Tuning a nanobody against an SCP2 sterol-binding domain

The surface covered by the binder was a patch of helices and neighbouring loops, where hydrophobic side chains lay among positively charged ones. It belonged to an SCP2 sterol-binding domain-containing protein from a Myxococcales bacterium, and the binder was a nanobody of 116 residues. All structures and binding outcomes here were computed predictions, with nothing measured in the laboratory.

Target sequence: MPDASTSFTRDIPERIAKNPARASLIGATFVFRITGEGGGTWTVALKDNAGVVPGEAEDADCTLTMTHDAWREISDHPGRAMHHFTSGVVQVTGNAMLAIKLPAIIG

Starting nanobody: QVQLVESGGGLVRTGGSLRLSCAASGSDFEILLAKWYRQAPGLQREWIATIFINGFTEYASSVEGRFTGSRENEETVYLYLNNLEPEDTAVYYCEVTDLKTDESYWGQGTQVTVSS

Folding the sequences together gives this model.
């Protein structure tokens, strides 16, 4: 069961590295705010220079906010990610259409 | 130029099954969303299913439990129609949204006719 730190420092960077062309096709920057104990804030760039860094980028196209427990559930059951977006478990600001694209890389 | 082709319609008896196909073609195309609609003569077009890029699918209550959507690959989705009833008779349409451009495209439709 991956925690947020492992997800953003190892798992997501590995998924980006496996499919850099798809990351470039999305062409957007995402901020993840994972609240609660063990959480944090990371920026996921899905662009030509794709990668993950700690902190919040000022120019993010989309910001996703959720609890650490919600992150773990989505990570364990990626097929249900869209349900969590529509139910308000994941709060999305910015261009919400971009959040729909995230499962192409991290789902 | 993106071309969208629906297929798989036909005439079936009540209780029968069909598989509809929606295939998009074109350079760099990948389906972000696919939506299935149907339209019976004289009625408004009705949304029936949405298939997301990760394969998750939502259904209208009128078809939930009988219809199943699935993603075959980056350019093709299916809609399985089971336990068909005469009220399912309609032209079925696919609308797809391109991952790269966010633009949407419609097919010409495929006729489904369910006989008693």
């Amino acid at each position: 069961m991956p925690d947020a730190s492992t997800s953003f420092t190892r798992d997501i960077p590995e998924r980006i590295a496996k499919n850099p062309a798809r990351a470039s096709l999305i062409g957007a920057t995402f901020v993840f705010r994972i609240t609660g104990e063990g959480g944090g804030t990371w920026t996921v760039a899905l662009k030509d220079n794709a990668g993950v860094v700690p902190g919040e980028a000022e120019d993010a196209d989309c910001t996703l906010t959720m609890t650490h427990d919600a992150w773990r559930e989505i990570s364990d059951h990626p097929g249900r990610a869209m349900h969590h977006f529509t139910s308000g478990v994941v709060q999305v600001t910015g261009n919400a259409m971009l959040a729909i694209k995230l499962p192409a890389i991290i789902g | 130029q993106v071309q969208l082709v629906e297929s798989g319609g036909g005439l079936v008896r009540t209780g029968g099954s069909l598989r509809l196909s929606c295939a998009a073609s074109g350079s760099d195309f990948e389906i972000l969303l696919a939506k299935w609609y149907r339209q019976a003569p004289g009625l408004q077009r009705e949304w029936i299913a949405t298939i997301f890029i990760n394969g998750f699918t939502e259904y209208a209550s009128s078809v939930e439990g009988r219809f199943t959507g699935s993603r075959e690959n980056e350019e093709t989705v299916y809609l399985y129609l089971n336990n068909l009833e005469p009220e399912d008779t309609a032209v079925y349409y696919c609308e797809v949204t391109d991952l790269k451009t966010d633009e949407s495209y419609w097919g010409q439709g495929t006729q489904v006719t369910v006989s008693s």

Residues are numbered sequentially along each chain, not by an antibody scheme. Each round made two substitutions in the parent sequence, the best nanobody so far, and the variant was compared with that parent.

The first round paired Ile53Phe in CDR2 with Asp102Gly in CDR3. Ile53 had rested on the target's Pro103 and Ala104, and Asp102 had formed a salt bridge with its Lys101. Together they lowered predicted affinity sharply, and the parent was kept. No reliable binding arrangement emerged. Glycine cannot make a salt bridge, and phenylalanine may have been too bulky, but the two effects could not be separated.

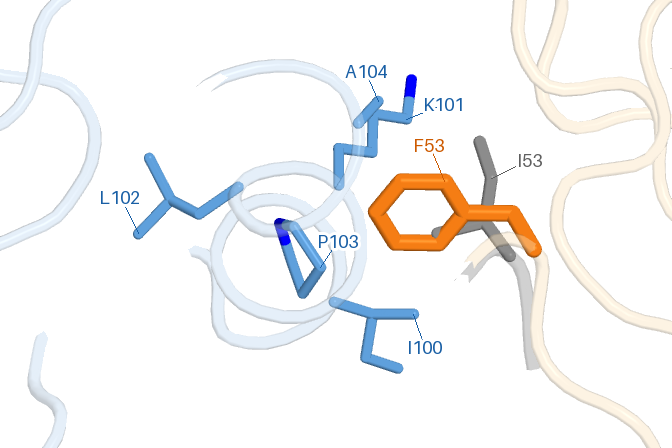
Ile53Phe laid onto the parent's pose near target residues Ile100 to Ala104, with the old side chain gray, the new one orange and the target blue. Throughout, dashed lines are the polar contacts of just the one model drawn; the text follows the consensus of the predictions, so the two can differ.

Next came Thr57Val in CDR2 and Leu99Ile in CDR3. Thr57 had no steady contact, while Leu99 lay against the target's Leu25 and Lys101 and hydrogen-bonded to Lys101 through its backbone. The variant's modelled grip tightened, and it became the parent sequence. Ile99 kept the same partners and Val57 found none, so the contacts did not explain the gain.

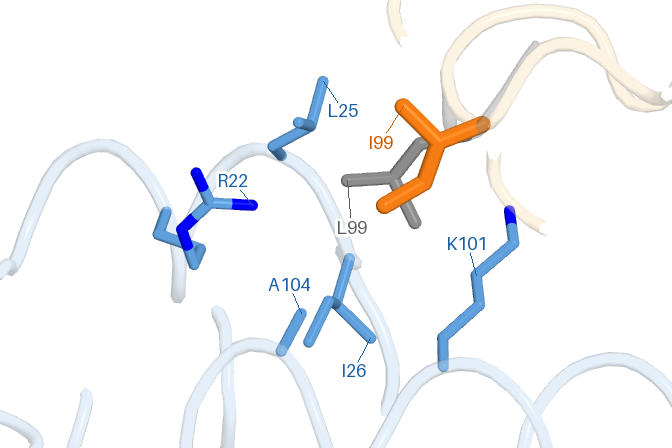
Leu99Ile beside the target's Leu25, Ile26 and Lys101.

Round three changed CDR1 with Asp28Ile and Leu33Phe. Asp28 had made no lasting contact, and Leu33 had touched the target's Ile100. The variant was predicted to be better able to bind, and both substitutions were carried forward. Phe33 still met Ile100, and Ile28 stayed clear. The binder's Phe29 now reached the target's Leu25, and its Ile53 reached Arg22, suggesting that the loops had settled more snugly. This came despite Phe56 leaving the target's Met82 and the framework's Arg71 approaching the similarly charged Arg22.

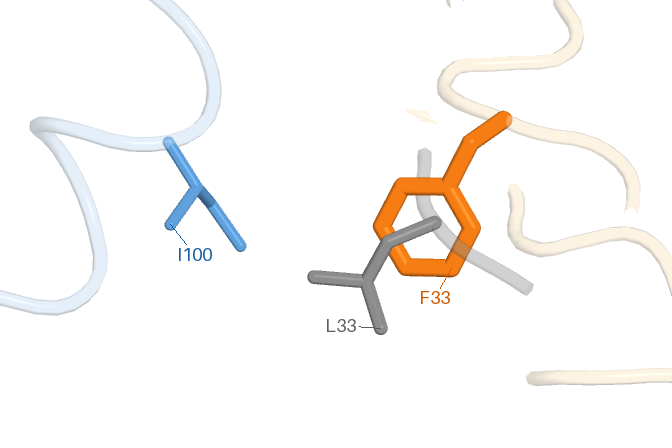
Leu33Phe beside the target's Ile100.

Round four combined Asn54Val in CDR2 with Ile99Gln. Asn54 had hydrogen-bonded to the backbone of the target's Pro78 and touched Pro103, while Ile99 by now contacted the target's Ile26 as well as Leu25 and Lys101. The pair greatly lowered predicted affinity and was dropped. The complex could not be modelled with confidence. Valine's side chain cannot hydrogen-bond, and glutamine brought a polar group to a greasy patch, so either could have been costly.

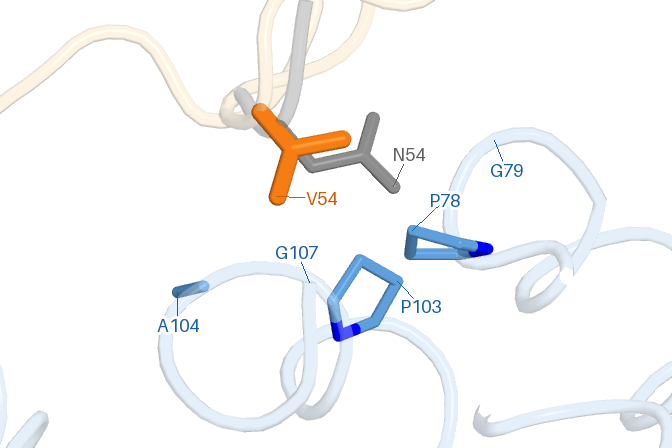
Asn54Val laid onto the parent's pose near the target's Pro78, Gly79 and Pro103.

Ile53Leu and Gly55Asp followed, both in CDR2. Ile53 had touched the target's Arg22, Pro103 and Ala104, whereas Gly55 had no regular partner. The predicted grip loosened, so the parent stayed. Leu53 lay against the target's Lys101 and Pro103, and Asp55 made no steady contact. The binder's Asn54 switched its hydrogen bond from Pro78 to Pro103, and its Ile99 lost the target's Leu25. A different side-chain shape at 53, or the loss of a flexible glycine, may have reseated the loop.

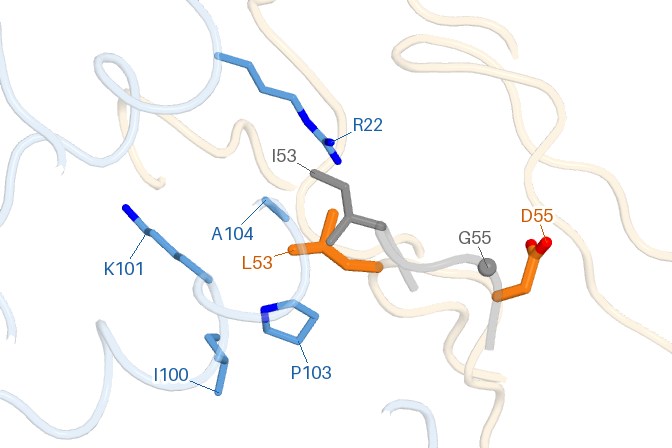
Ile53Leu and Gly55Asp near the target's Arg22, Lys101, Pro103 and Ala104.

Round six tried Leu32Tyr in CDR1 with Ile99Leu. Leu32 had leaned on the target's Lys101, and Ile99 on its Leu25, Ile26 and Lys101. The variant was predicted to be far less able to bind and was set aside. Tyr32 gained hydrogen bonds to the backbone of the target's Ile100 and Lys101, but Leu99 missed Ile26. The binder's Phe52 also lost the target's Met82, and Asn54 lost its bond to Pro78. Accommodating the larger ring may have cost more than the new bonds returned.

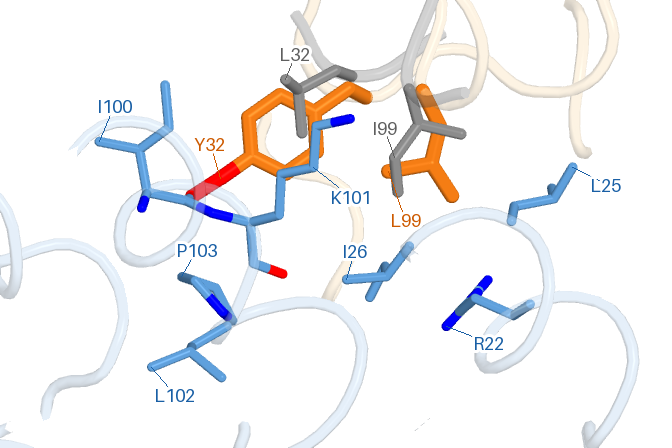
Leu32Tyr and Ile99Leu near the target's Leu25, Ile26, Ile100 and Lys101.

Round seven introduced Glu30Gln and Leu32Asp in CDR1. Glu30 had formed a salt bridge with the target's Arg22, and Leu32 had touched its Lys101. Computed affinity fell steeply, and the parent was retained. The variant had no dependable placement. Glutamine removed the bridge's negative charge, and aspartate probably suited the lysine less than its charge suggested, since much of a lysine side chain is hydrocarbon.

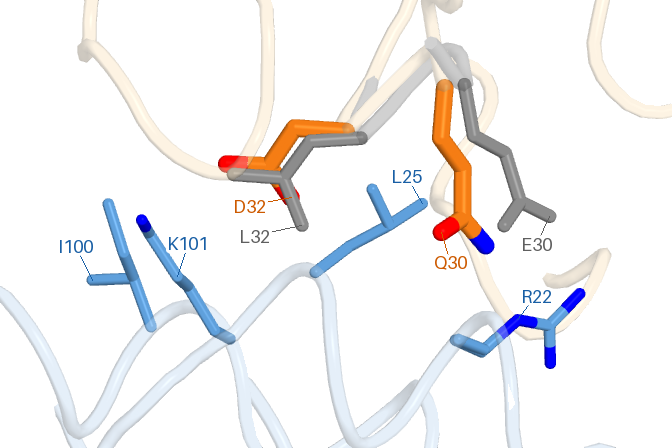
Glu30Gln and Leu32Asp laid onto the parent's pose near the target's Arg22 and Lys101.

In round eight, Glu30Gly and Asn54Phe replaced the partner of the target's Arg22 and the residue contacting its Pro78 and Pro103. The modelled grip loosened greatly, and neither was kept. The binder shifted, with Gly30 touching nothing steadily and Phe54 meeting the target's Arg15, Ala23, Ala104 and Gly107. Earlier contacts with the target's Leu25, Gly79 and Met82 were lost. The new packing apparently could not replace the original anchors.

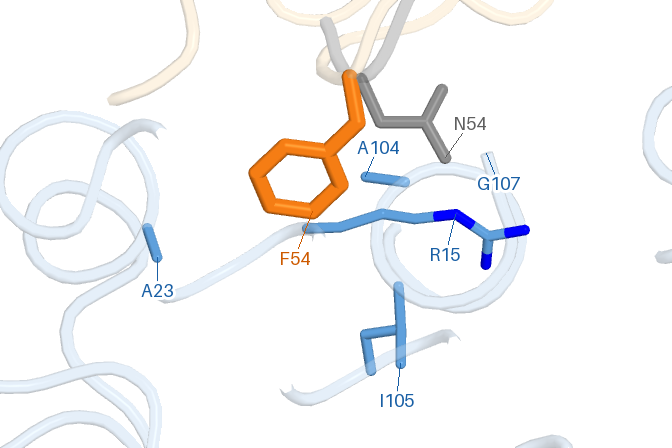
Asn54Phe near the target's Arg15, Ala23, Ala104 and Gly107, with the parent laid onto the variant's pose.

Round nine joined Phe29Leu in CDR1 to Asp102Asn. Phe29 had rested on the target's Leu25, and Asp102 had paired with its Lys101. The variant was expected to be less able to bind, leaving the parent in place. Leu29 still touched Leu25, while Asn102 turned to the target's Ile100 and the backbone of Met97. The lost salt bridge was a plausible cause, although the smaller residue at 29 could have contributed.

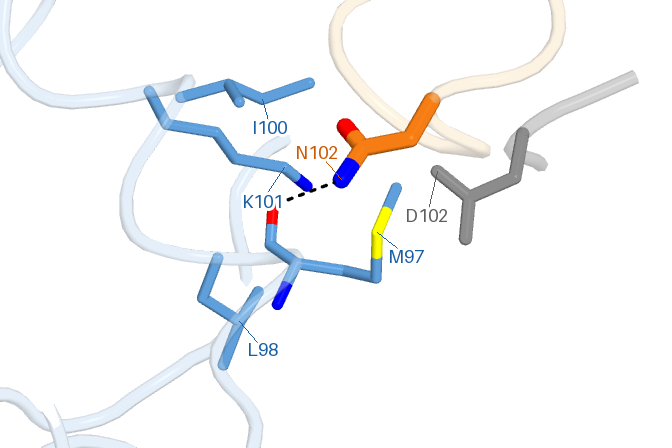
Asp102Asn near the target's Met97, Ile100 and Lys101.

Round ten tested Phe56Gly in CDR2 with Ile99Leu. Phe56 had lain on the target's Gly79, and Ile99 on its Leu25, Ile26 and Lys101. Predicted affinity was about unchanged, and the parent remained. Gly56 only grazed Gly79, Leu99 kept all three partners, and the binder's Asn54 gained a hydrogen bond to the target's Gly107 backbone. The ring at 56 thus seemed dispensable and leucine tolerable at 99, which cast suspicion on Tyr32 in round six.

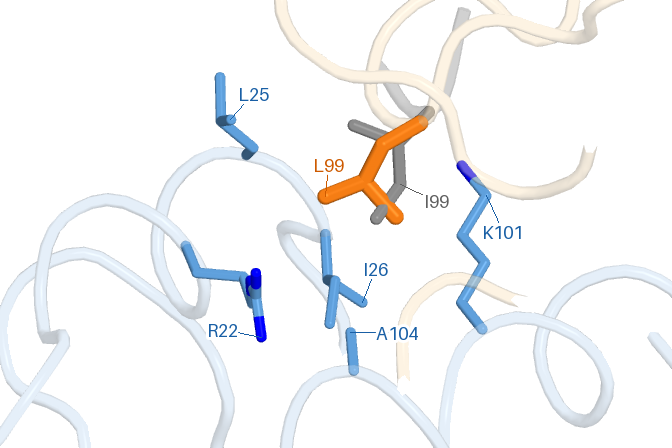
Ile99Leu beside the target's Leu25, Ile26 and Lys101.

Round eleven made Phe52Ile and Ile53Asp in CDR2. Phe52 had covered the target's Met82, and Ile53 had touched its Arg22, Pro103 and Ala104. The predicted grip became much looser, and the variant was discarded. No trustworthy complex was found. Isoleucine may have fallen short of the methionine, while aspartate placed a charge against proline and alanine, which cannot compensate it.

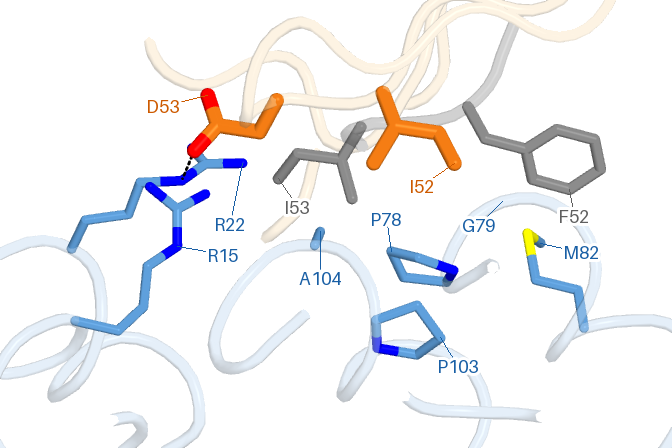
Phe52Ile and Ile53Asp near the target's Arg22, Met82, Pro103 and Ala104.

Asn54Tyr and Ile99Val came in round twelve. Asn54 had contacted the target's Pro78 and Pro103, and Ile99 its Leu25, Ile26 and Lys101. The variant was predicted to be much less able to bind, so the parent stood. Its position on the target was uncertain. Tyrosine may have crowded the site, and the shorter valine may have left a gap.

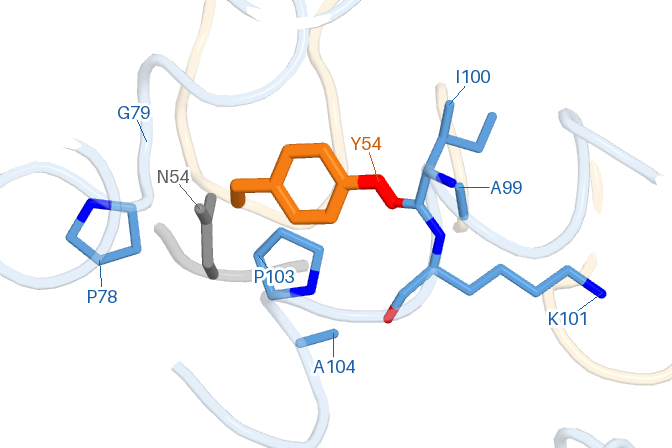
Asn54Tyr near the target's Pro78, Gly79 and Pro103.

Round thirteen altered CDR3 with Ile99Phe and Lys100Arg. Both old residues had touched the target's Leu25, with Ile99 also meeting Ile26 and Lys101. The substitutions lowered predicted affinity and were not adopted. Arg100 stayed on Leu25, and Phe99 added the target's Arg22 and Ala104 to the existing contacts. Wider contact did not bring a better prediction, and the reason was unclear.

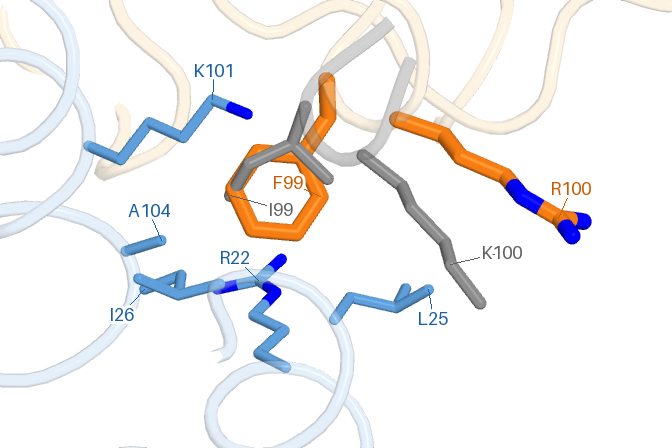
Ile99Phe and Lys100Arg near the target's Arg22, Leu25, Ile26 and Lys101.

Round fourteen brought Phe29Tyr in CDR1 and Glu58Asp in CDR2. Phe29 had lain against the target's Leu25, while Glu58 had no steady partner. The modelled grip tightened, making this variant the parent sequence. Tyr29 remained on Leu25 and Asp58 stayed out of contact. Both changes preserved the basic chemistry, and nothing in the contacts accounted for the improvement.

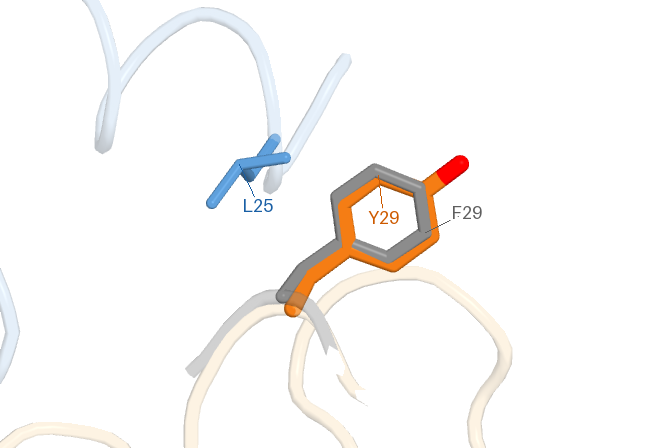
Phe29Tyr beside the target's Leu25.

Round fifteen combined Thr97Asp and Ile99Leu in CDR3. Thr97 had no consistent contact, and Ile99 touched the target's Leu25, Ile26 and Lys101. The variant was predicted to be far less able to bind and was passed over. Asp97 found no partner, and Leu99 lost Ile26. Since leucine had been tolerated in round ten, the new charge at 97 was the likelier cause, perhaps by disturbing the loop.

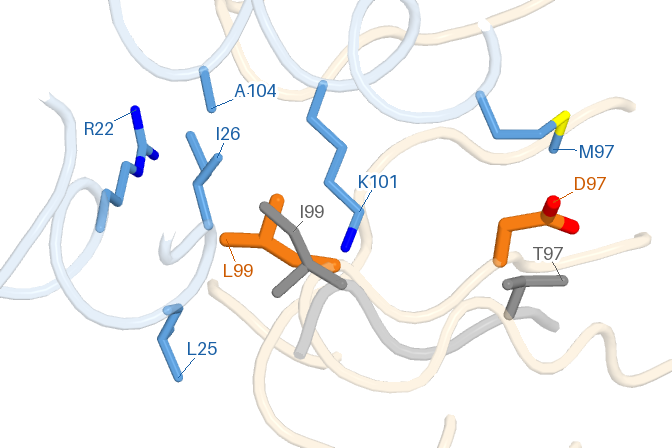
Thr97Asp and Ile99Leu near the target's Leu25, Ile26, Met97 and Lys101.

Round sixteen paired Leu32Glu with Asn54Ala. Leu32 had touched the target's Lys101, and Asn54, in this parent, only its Pro103. Predicted affinity dropped heavily, and the parent was kept. No convincing arrangement was obtained. As with Asp32, an acid may have been a poor replacement for hydrophobic packing, though trimming Asn54 could also have been responsible.

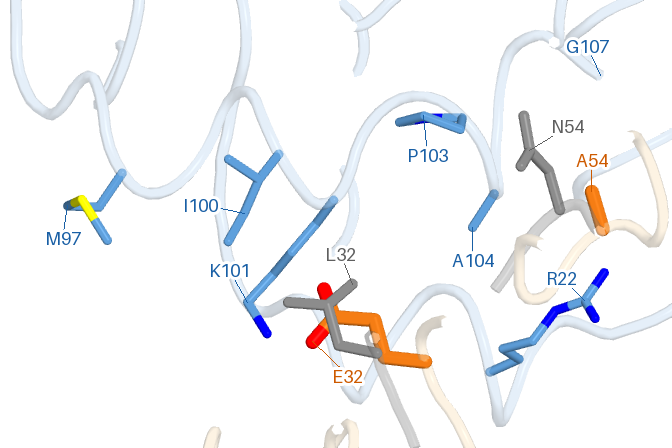
Leu32Glu and Asn54Ala near the target's Ile100, Lys101 and Pro103.

Round seventeen tried Glu30Asp and Lys100Glu. Glu30 had paired with the target's Arg22, and Lys100 had rested on its Leu25. The computed grip loosened greatly, and the variant was not kept. Asp30 preserved the salt bridge and Glu100 still touched Leu25, but the binder's Ile99 lost the target's Ile26. The shorter acid or the reversed charge may have pulled the loops out of position.

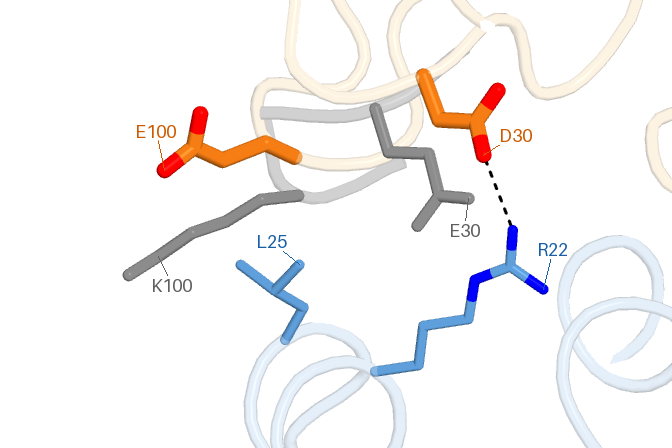
Glu30Asp and Lys100Glu near the target's Arg22 and Leu25.

The best design was therefore the variant from round fourteen, carrying Asp28Ile, Phe29Tyr, Leu33Phe, Thr57Val, Glu58Asp and Leu99Ile. It was predicted to bind far better than the starting nanobody, although its modelled interface was only moderately certain.

Final nanobody: QVQLVESGGGLVRTGGSLRLSCAASGSIYEILFAKWYRQAPGLQREWIATIFINGFVDYASSVEGRFTGSRENEETVYLYLNNLEPEDTAVYYCEVTDIKTDESYWGQGTQVTVSS

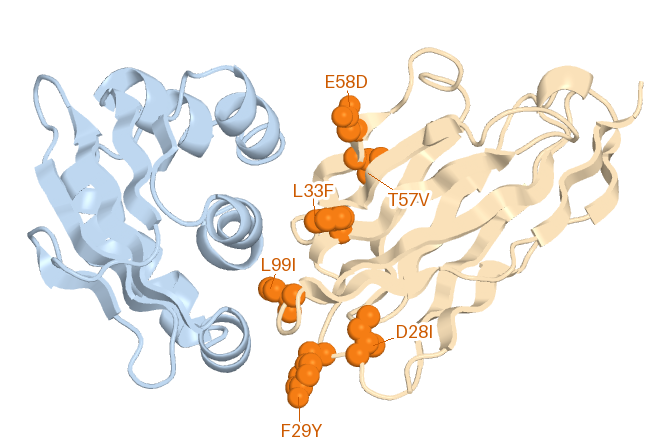
The final complex, with the target pale blue, the binder pale orange and side chains that differ from the start as orange spheres.

Because substitutions came in pairs, the preferences at single positions were inferences. The predictions favored a binder with hydrophobic contacts flanked by two salt bridges, from its Glu30 to the target's Arg22 and from its Asp102 to the target's Lys101. Isoleucine at binder position 99, with leucine sometimes tolerated, covered the target's Leu25 and Ile26 and made a backbone hydrogen bond to Lys101. An aromatic residue at 29 and lysine at 100 also suited Leu25, while leucine at 32 suited Lys101. In CDR2, the favored residues were Phe52 on the target's Met82, Ile53 by its Arg22 and Ala104, and the small, polar Asn54 on its Pro103, with more freedom at 56.

The predictions argued against removing either salt bridge, placing acids at binder positions 32, 53, 97 or 100, and adding aromatic bulk at 32, 53, 54 or 99. They favored modest changes that preserved the existing anchors over changes that simply added contacts.